# Binder variants against a pyridoxamine 5'-phosphate oxidase N-terminal domain

The target is a pyridoxamine 5'-phosphate oxidase N-terminal domain-containing protein, and the binder is a nanobody of 122 residues. The structures and binding outcomes below are all computed; none has been measured.

Target sequence: MITQEMKDLINNQLAMVATVDAKGQPNIGPKRSMRLWDDKTFIYNENTDGQTRINIEDNGKIEIAFVDRERLLGYRFVGTAEIQTEGAYYEAAKKWAQGRMGVPKAVGIIHVERIFNLQSGANAGKEINSESN

Starting binder sequence: QVQLQESGGGLVQAGGSLRLSCAASGSISIIFLMGWYRQAPGKEREFVATIEIGGNTNYADSVKGRFTISRDNAKNTVYLQMNSLKPEDTAVYYCAVYAEPRGSNGGAEDYWGQGTQVTVSS

Co-folded model of the target and the binder:
Amino acid sequence: MITQEMKDLINNQLAMVATVDAKGQPNIGPKRSMRLWDDKTFIYNENTDGQTRINIEDNGKIEIAFVDRERLLGYRFVGTAEIQTEGAYYEAAKKWAQGRMGVPKAVGIIHVERIFNLQSGANAGKEINSESN
Amino acid sequence: QVQLQESGGGLVQAGGSLRLSCAASGSISIIFLMGWYRQAPGKEREFVATIEIGGNTNYADSVKGRFTISRDNAKNTVYLQMNSLKPEDTAVYYCAVYAEPRGSNGGAEDYWGQGTQVTVSS
């Protein structure tokens, strides 16, 4: 379950995106356009043919972190990703880019499977029960 | 907070070349993306090229193979080498950056330059 606190971070902090290549080498980088499509799905605009896209196309493994250092809040989203170059997600990516820098070559779609708390306190590092039931 | 200064525009004959430059200044923490857009009279502003901090690029189809974008991170400067210019390349060229100002706590935004005129005569 994605809470309002999570949505606030998603809307106000830069997403840091982790992927991995076929040899197990991690890659991390920001994606400014990472945003919710629905309560279990993120999309982001893939503007290049960089390592994030290469890794997603190879194996789909992904994690996304949002952190606010001033408020000491953070969440990590774990899931699987795919890349599309047409369809409704891609049309939404193109619309999002209007008036902003960047032109999407593709859209990344992330299906969230697990959520972890990164903020300080008794629940630091704990998985947040999504009630996927 | 972030200012952009374009240079290098002008008048050139078809088939010629120009090199545009744009320096970003101000209180900058990081520049994630730099790029060029252009606007011809009576048309909407259109994408030309972008370059990410790691060097990955994207080009509009109409300029691929003729234009080359590059950046000098030490100078916070982006360049556009324009070769084989055509009359249809005539436009005001705008520099743009996606950058985080110092102290903004994740407040990266787009910043746009004032533009420089490129005119390609036939």

Numbering runs sequentially along each chain and does not follow an antibody scheme.

In the starting model, all three CDRs and part of the framework touch the target. From CDR1, binder F32 lies against target L14 and P30, and L33 against target M101. From CDR2, E52 and N56 pack on target T48, while N58 hydrogen-bonds to the backbone of target N47 and V103 and packs on K105. In CDR3, A96 meets target M101, Y98 covers target R32, and N105 hydrogen-bonds to target D68 and E70. Binder D110 forms a salt bridge with target R32 and also hydrogen-bonds to the backbone of M101. Framework residues Y37 and F47 reach target G102 and V103. The site therefore combines a greasy patch around M101 with charged residues and exposed backbone.

Each variant below is compared with the baseline, meaning the best design so far. The starting binder is the first baseline.

## 1. Variant L33F

The mutation L33F replaces a branched aliphatic side chain in CDR1 with an aromatic ring. In the baseline, L33 packs against target M101. On this prediction, L33F would make binding much weaker, and the baseline is unchanged. The model does not settle on a reliable placement for the variant, so F33 has no contacts that can be interpreted. A likely reason is that the larger, rigid ring fits poorly in the space beside M101.

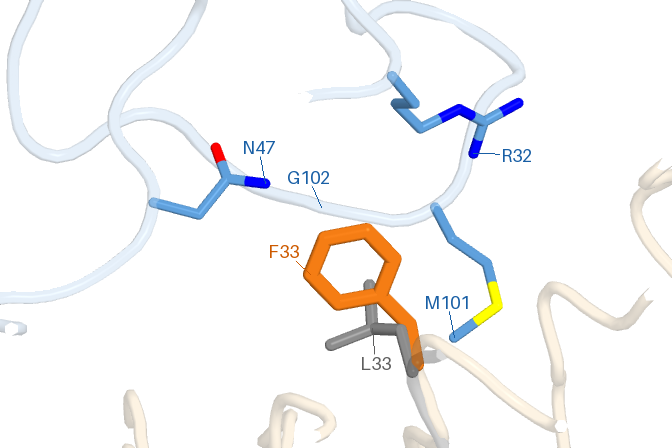
Close-up of L33F laid onto the earlier design's pose, with the old side chain in gray, the new one in orange and target residues R32, N47, M101 and G102 in blue. The close-ups each come from a single predicted structure, whose polar contacts are dashed; the text counts only contacts that most of the models share.

## 2. Variant N58W

The mutation N58W exchanges a small polar residue in CDR2 for a large aromatic one. N58 hydrogen-bonds through its side chain to the backbone of target N47 and V103, and it packs on K105. Introduced into the binder, N58W gives an affinity that is predicted to be severely compromised, so the baseline stands. No dependable position emerges for W58. The inference is that tryptophan is too bulky here and cannot replace the amide group's two hydrogen bonds.

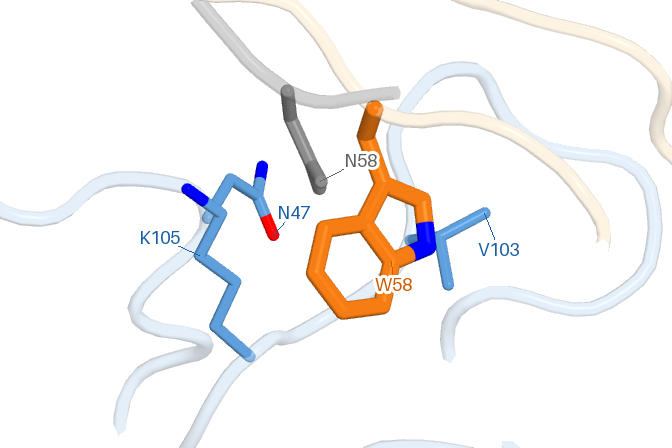
Close-up of N58W with target residues N47, V103 and K105.

## 3. Variant F32Y/A96L

This variant joins F32Y in CDR1 with A96L in CDR3. F32 rests on target L14 and P30, and A96 packs on target M101. Applied to the baseline, F32Y/A96L is predicted to disfavor binding strongly, and it is not carried forward. Neither new side chain can be placed with confidence. F32Y adds a hydroxyl to a ring in a nonpolar setting, and A96L adds bulk near M101; either could plausibly hurt, but the pair does not show which does.

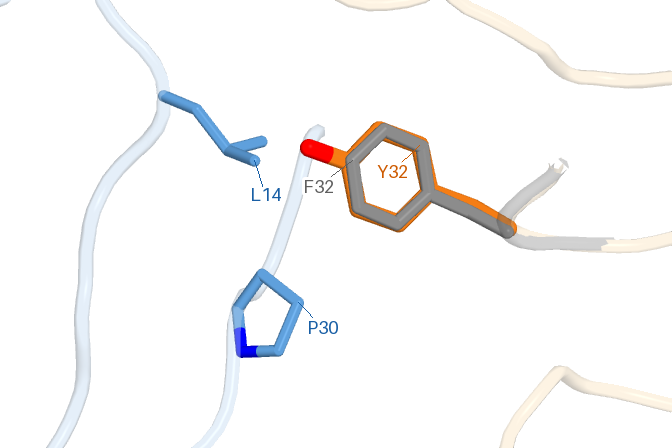
Close-up of F32Y laid onto the earlier design's pose, with target residues L14 and P30.

## 4. Variant L33I

The mutation L33I returns to CDR1 and swaps one aliphatic side chain for another of the same size, differently branched. L33 packs on target M101. On this prediction, L33I would make binding stronger, and the variant becomes the new baseline. I33 keeps the contact with M101. The gain may reflect a better fit of the isoleucine shape, although the contact list is the same before and after.

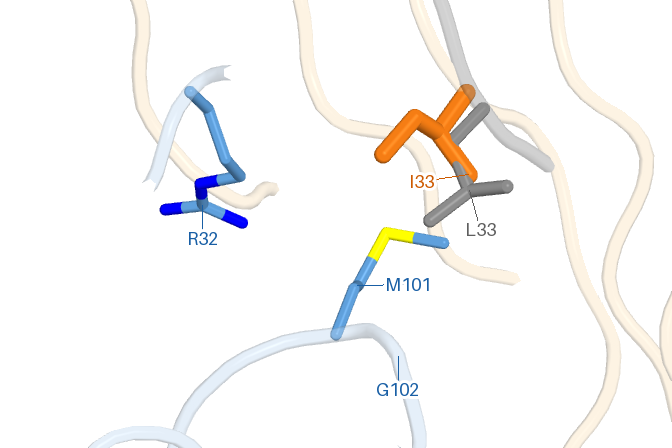
Close-up of L33I with target residues R32, M101 and G102.

## 5. Variant T50V

The mutation T50V, in CDR2, replaces a hydroxyl with a methyl group at nearly constant size. T50 sits at the edge of the interface, with only marginal contact to target M101. Introduced into the binder, T50V gives an affinity that is predicted to be compromised, and the baseline with I33 is retained. V50 is just as marginal to M101 as threonine was. The contacts do not explain the loss.

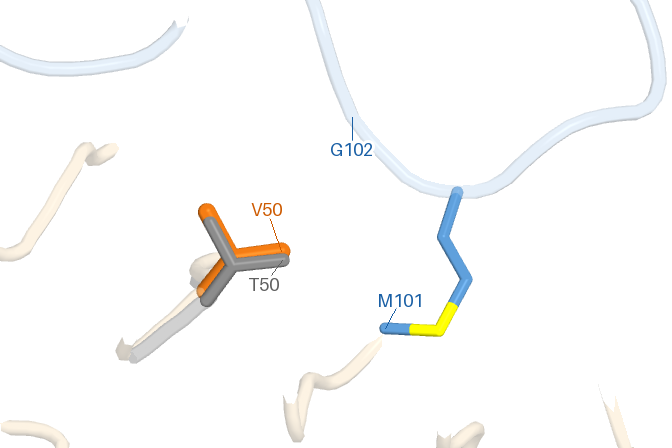
Close-up of T50V with target residues M101 and G102.

## 6. Variant N105G

The mutation N105G removes a whole side chain from CDR3. In the current baseline, N105 hydrogen-bonds to target E70 and packs against it. Applied to the baseline, N105G is predicted to disfavor binding, so the baseline does not change. G105 retains only a glancing contact with E70. The likely reason is the loss of the polar amide that had paired with this acidic residue.

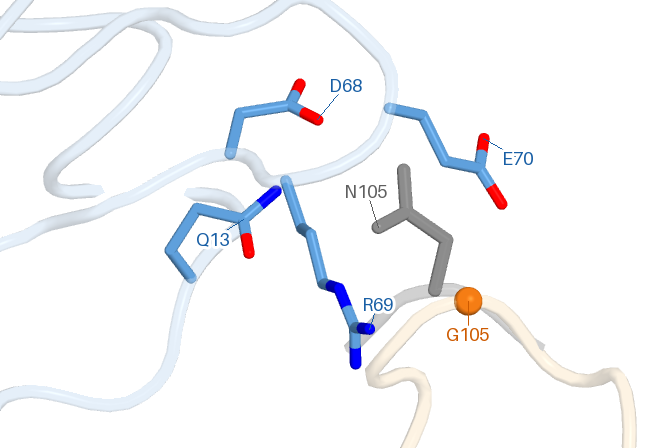
Close-up of N105G with target residues Q13, D68, R69 and E70.

## 7. Variant Y98E/D110Q

Two CDR3 mutations are combined here, Y98E and D110Q. Y98 packs on target R32. D110 forms a salt bridge with the same arginine, hydrogen-bonds to the backbone of target M101 and packs on M101. On this prediction, Y98E/D110Q would make binding much weaker, and the baseline is kept. E98 does form a salt bridge with R32, while Q110 packs on target R100 and M101 without the links D110 had made. N105 also loses its contacts with E70. It appears that moving the negative charge from position 110 to 98 does not compensate for what is lost, though the two effects cannot be separated.

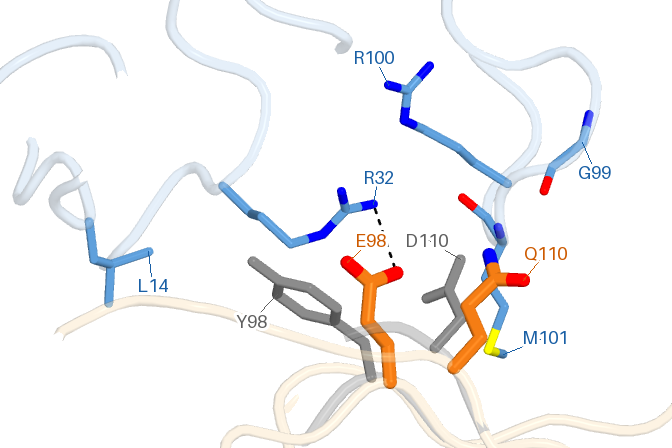
Close-up of Y98E and D110Q with target residues L14, R32, G99, R100 and M101.

## 8. Variant F32I/I33Y/V97F/D110M

Four mutations are made together: F32I and I33Y in CDR1, V97F and D110M in CDR3. F32 packs on target L14 and P30, I33 on M101, and V97 only grazes M101. D110 holds its salt bridge to R32 and its hydrogen bond to the M101 backbone. Introduced into the binder, this set gives an affinity that is predicted to be severely compromised, and the baseline remains. None of the four new residues has a trustworthy placement. Losing the negative charge opposite R32 is one plausible cause, but the combination hides each mutation's share.

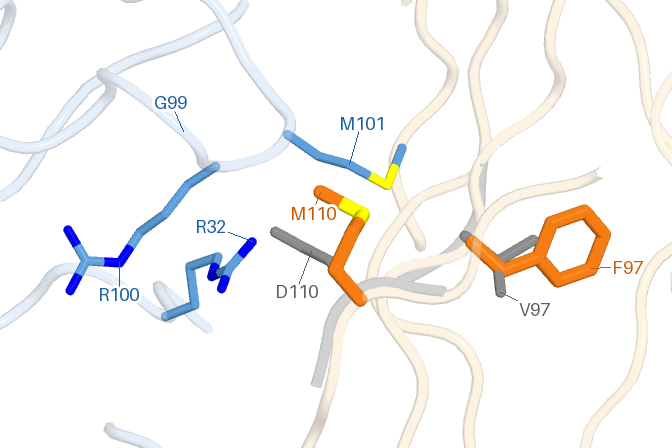
Close-up of V97F and D110M laid onto the earlier design's pose, with target residues R32, G99, R100 and M101.

## 9. Variant G106S

The mutation G106S adds a small hydroxyl-bearing side chain to CDR3. G106 lies close to target N12 and Q13 but makes only slight contact with them. Applied to the baseline, G106S is predicted to disfavor binding strongly, so the baseline is unchanged. S106 cannot be placed reliably. Such weak contacts do not account for so large a loss.

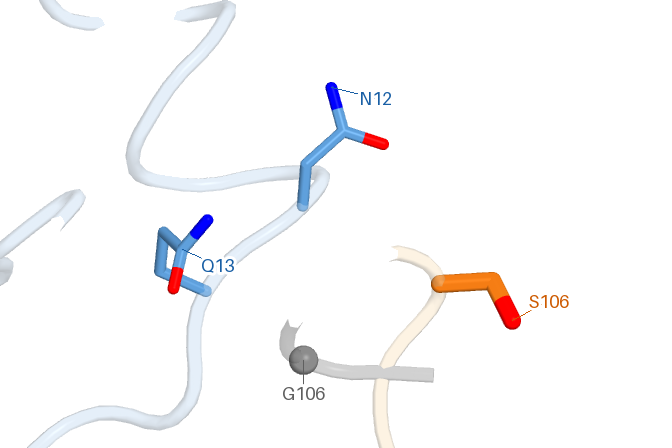
Close-up of G106S laid onto the earlier design's pose, with target residues N12 and Q13.

## 10. Variant G107K/A108G

This variant pairs G107K with A108G at neighboring CDR3 positions. Neither G107 nor A108 has a steady contact with the target. On this prediction, G107K/A108G would make binding stronger, and the variant becomes the new baseline. K107 now hydrogen-bonds to the backbone of target I10 and R32 and packs on N11, N12 and Q13, whereas G108 still touches nothing steadily. The long, polar-tipped lysine probably helps by reaching exposed backbone, though A108G was never tested apart from it.

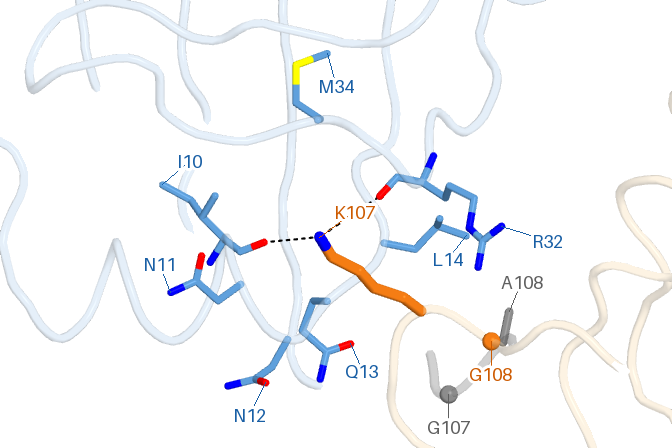
Close-up of G107K and A108G, with the old binder laid onto the new pose and target residues I10, N11, N12, Q13, L14, R32 and M34.

## 11. Variant I33M/A99V/E100I/G106S

Four mutations are combined: I33M in CDR1, and A99V, E100I and G106S in CDR3. I33 packs on target M101, and G106 lies at the margin of N12, Q13 and L14. A99 and E100 have no steady target contact. Introduced into the binder, the set gives an affinity that is predicted to be improved, and it becomes the new baseline. M33 keeps the M101 contact, I100 gains one with L14, and V99 and S106 add nothing clear. Around them, N105 gives up its hydrogen bonds to D68 and E70 for a backbone-to-backbone one with L14 and packing on V67. K107 adds a hydrogen bond to the M34 backbone, and F32 leaves L14. Replacing a charged residue with a hydrophobic one near L14 is a plausible source of the gain, but no variant isolates it. G106S, harmful alone in an earlier baseline, is tolerated in this company.

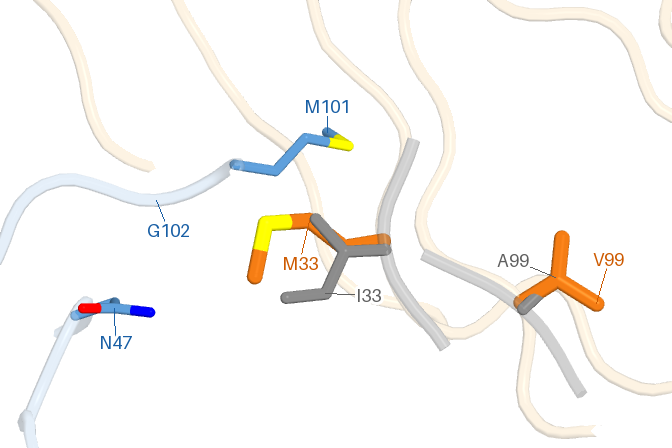
Close-up of I33M and A99V with target residues N47, M101 and G102.

## 12. Variant Y98I/I100Y

Two CDR3 mutations, Y98I and I100Y, shift the aromatic residue from position 98 to 100. Y98 packs on target R32, and I100 on target L14. Applied to the baseline, Y98I/I100Y is predicted to disfavor binding strongly, and it is set aside. I98 touches R32 and M101, but Y100 has no steady contact. N105 loses its L14 and V67 contacts and hydrogen-bonds through its backbone to Q13, while K107 no longer hydrogen-bonds to the R32 backbone, packing on R32 instead. M33 gains N47. The likely cost is the lost hydrophobic contact at L14, together with the disturbed loop.

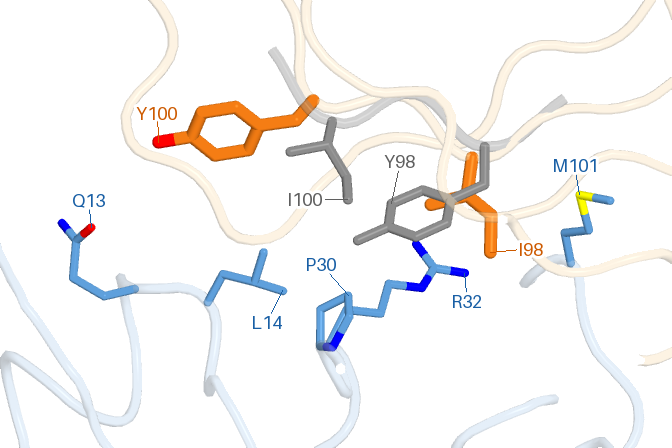
Close-up of Y98I and I100Y with target residues Q13, L14, P30, R32 and M101.

## 13. Variant Y98F/K107G

This variant combines Y98F with K107G in CDR3. Y98 packs on target R32. K107 hydrogen-bonds to the backbone of I10, R32 and M34 and packs on N11, N12 and Q13. On this prediction, Y98F/K107G would make binding much weaker, so the baseline stays. Neither F98 nor G107 is placed with confidence. Removing the lysine side chain, with all its contacts, is the more obvious loss, but the tyrosine hydroxyl may matter too.

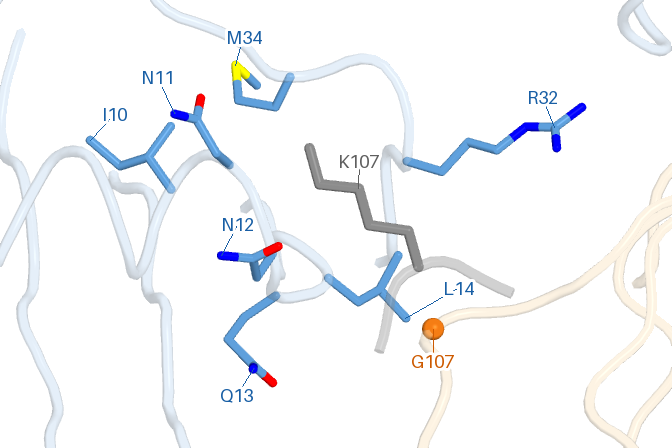
Close-up of K107G laid onto the earlier design's pose, with target residues I10, N11, N12, Q13, L14, R32 and M34.

## 14. Variant D110M

The mutation D110M stands alone here, replacing a negatively charged CDR3 residue with a hydrophobic one. D110 forms the salt bridge with target R32, hydrogen-bonds to the M101 backbone and packs on M101. Introduced into the binder, D110M gives an affinity that is predicted to be severely compromised, and the baseline holds. M110 has no reliable placement. Methionine cannot pair with the arginine's charge, which probably explains the loss.

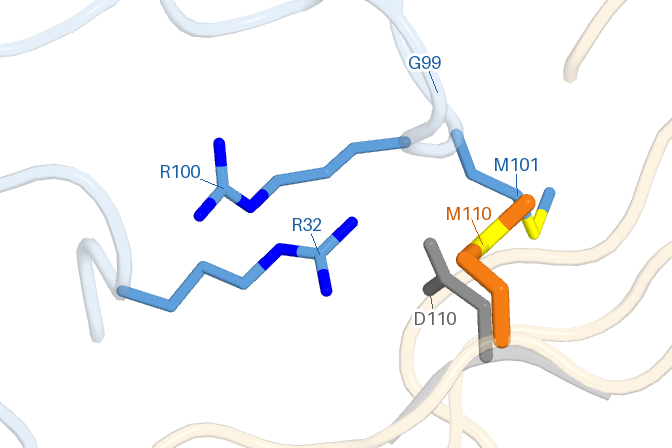
Close-up of D110M laid onto the earlier design's pose, with target residues R32, G99, R100 and M101.

## 15. Variant G35Y/T50N/S106K/D110T

Four mutations are spread over the three CDRs: G35Y, T50N, S106K and D110T. G35 and T50 only skirt target M101, and S106 is marginal to N12, Q13 and L14. D110 makes the salt bridge to R32 and the contacts with M101. Applied to the baseline, the set is predicted to disfavor binding strongly, and the baseline is final. None of the new side chains has a dependable position. Threonine at 110 is uncharged, so losing the salt bridge is a likely contributor, but the other three mutations may also cost binding.

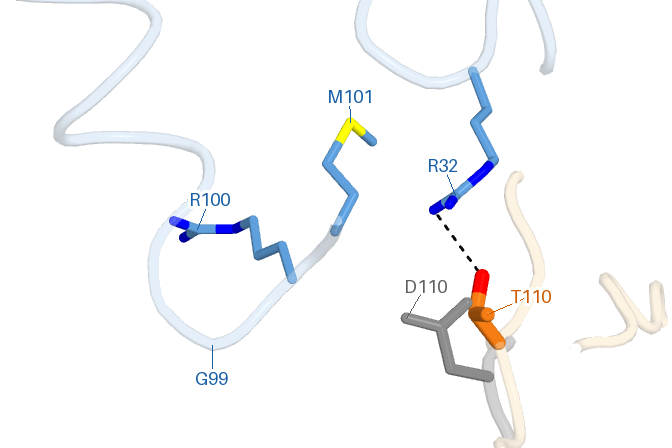
Close-up of D110T with target residues R32, G99, R100 and M101.

## The final design

The best design overall is the variant from section 11. It differs from the starting binder by L33M, A99V, E100I, G106S, G107K and A108G, and its predicted affinity is far better than the start's.

Final binder sequence: QVQLQESGGGLVQAGGSLRLSCAASGSISIIFMMGWYRQAPGKEREFVATIEIGGNTNYADSVKGRFTISRDNAKNTVYLQMNSLKPEDTAVYYCAVYVIPRGSNSKGEDYWGQGTQVTVSS

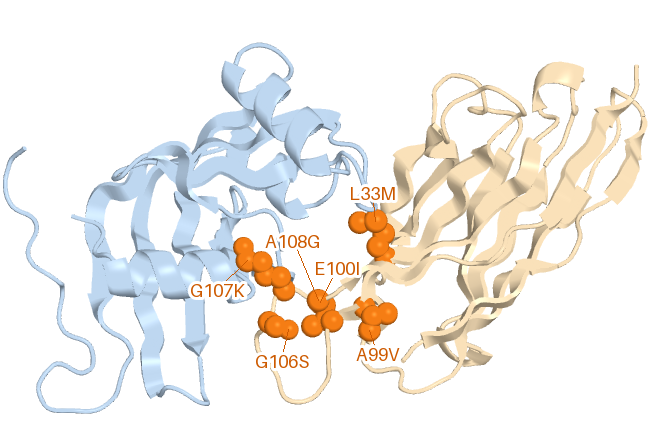
The whole final complex, with the target in pale blue, the binder in pale orange and the side chains that differ from the start shown as orange spheres.

## What this target wants from a binder

The predictions favor a negative charge at binder position 110, facing target R32. Glutamine, methionine and threonine there all accompany large losses, and methionine does so alone. Aspartate is the only residue that has worked; glutamate was not tried.

At position 33, beside target M101, they favor a flexible or branched aliphatic side chain. Isoleucine improves on leucine, and methionine is accepted within a successful set. Phenylalanine alone is strongly disfavored, and tyrosine fails in a combination.

Position 58 favors a small polar residue that can hydrogen-bond to the target backbone, and tryptophan is best avoided. Position 107 appears to favor a long, polar-tipped side chain such as lysine, which reaches the backbone of I10, R32 and M34. A hydrophobic residue at position 100 probably suits target L14. Both of these last lessons come from combined mutations.

Phenylalanine at 32 and tyrosine at 98 are worth keeping, since every variant that changes them fares much worse, though always alongside other mutations. Asparagine at 105 is favored over glycine, even though its contacts shift between baselines. Position 106 depends on its surroundings: serine is harmful in one baseline and tolerated in another. Threonine at 50 is favored over valine for reasons the contacts do not reveal.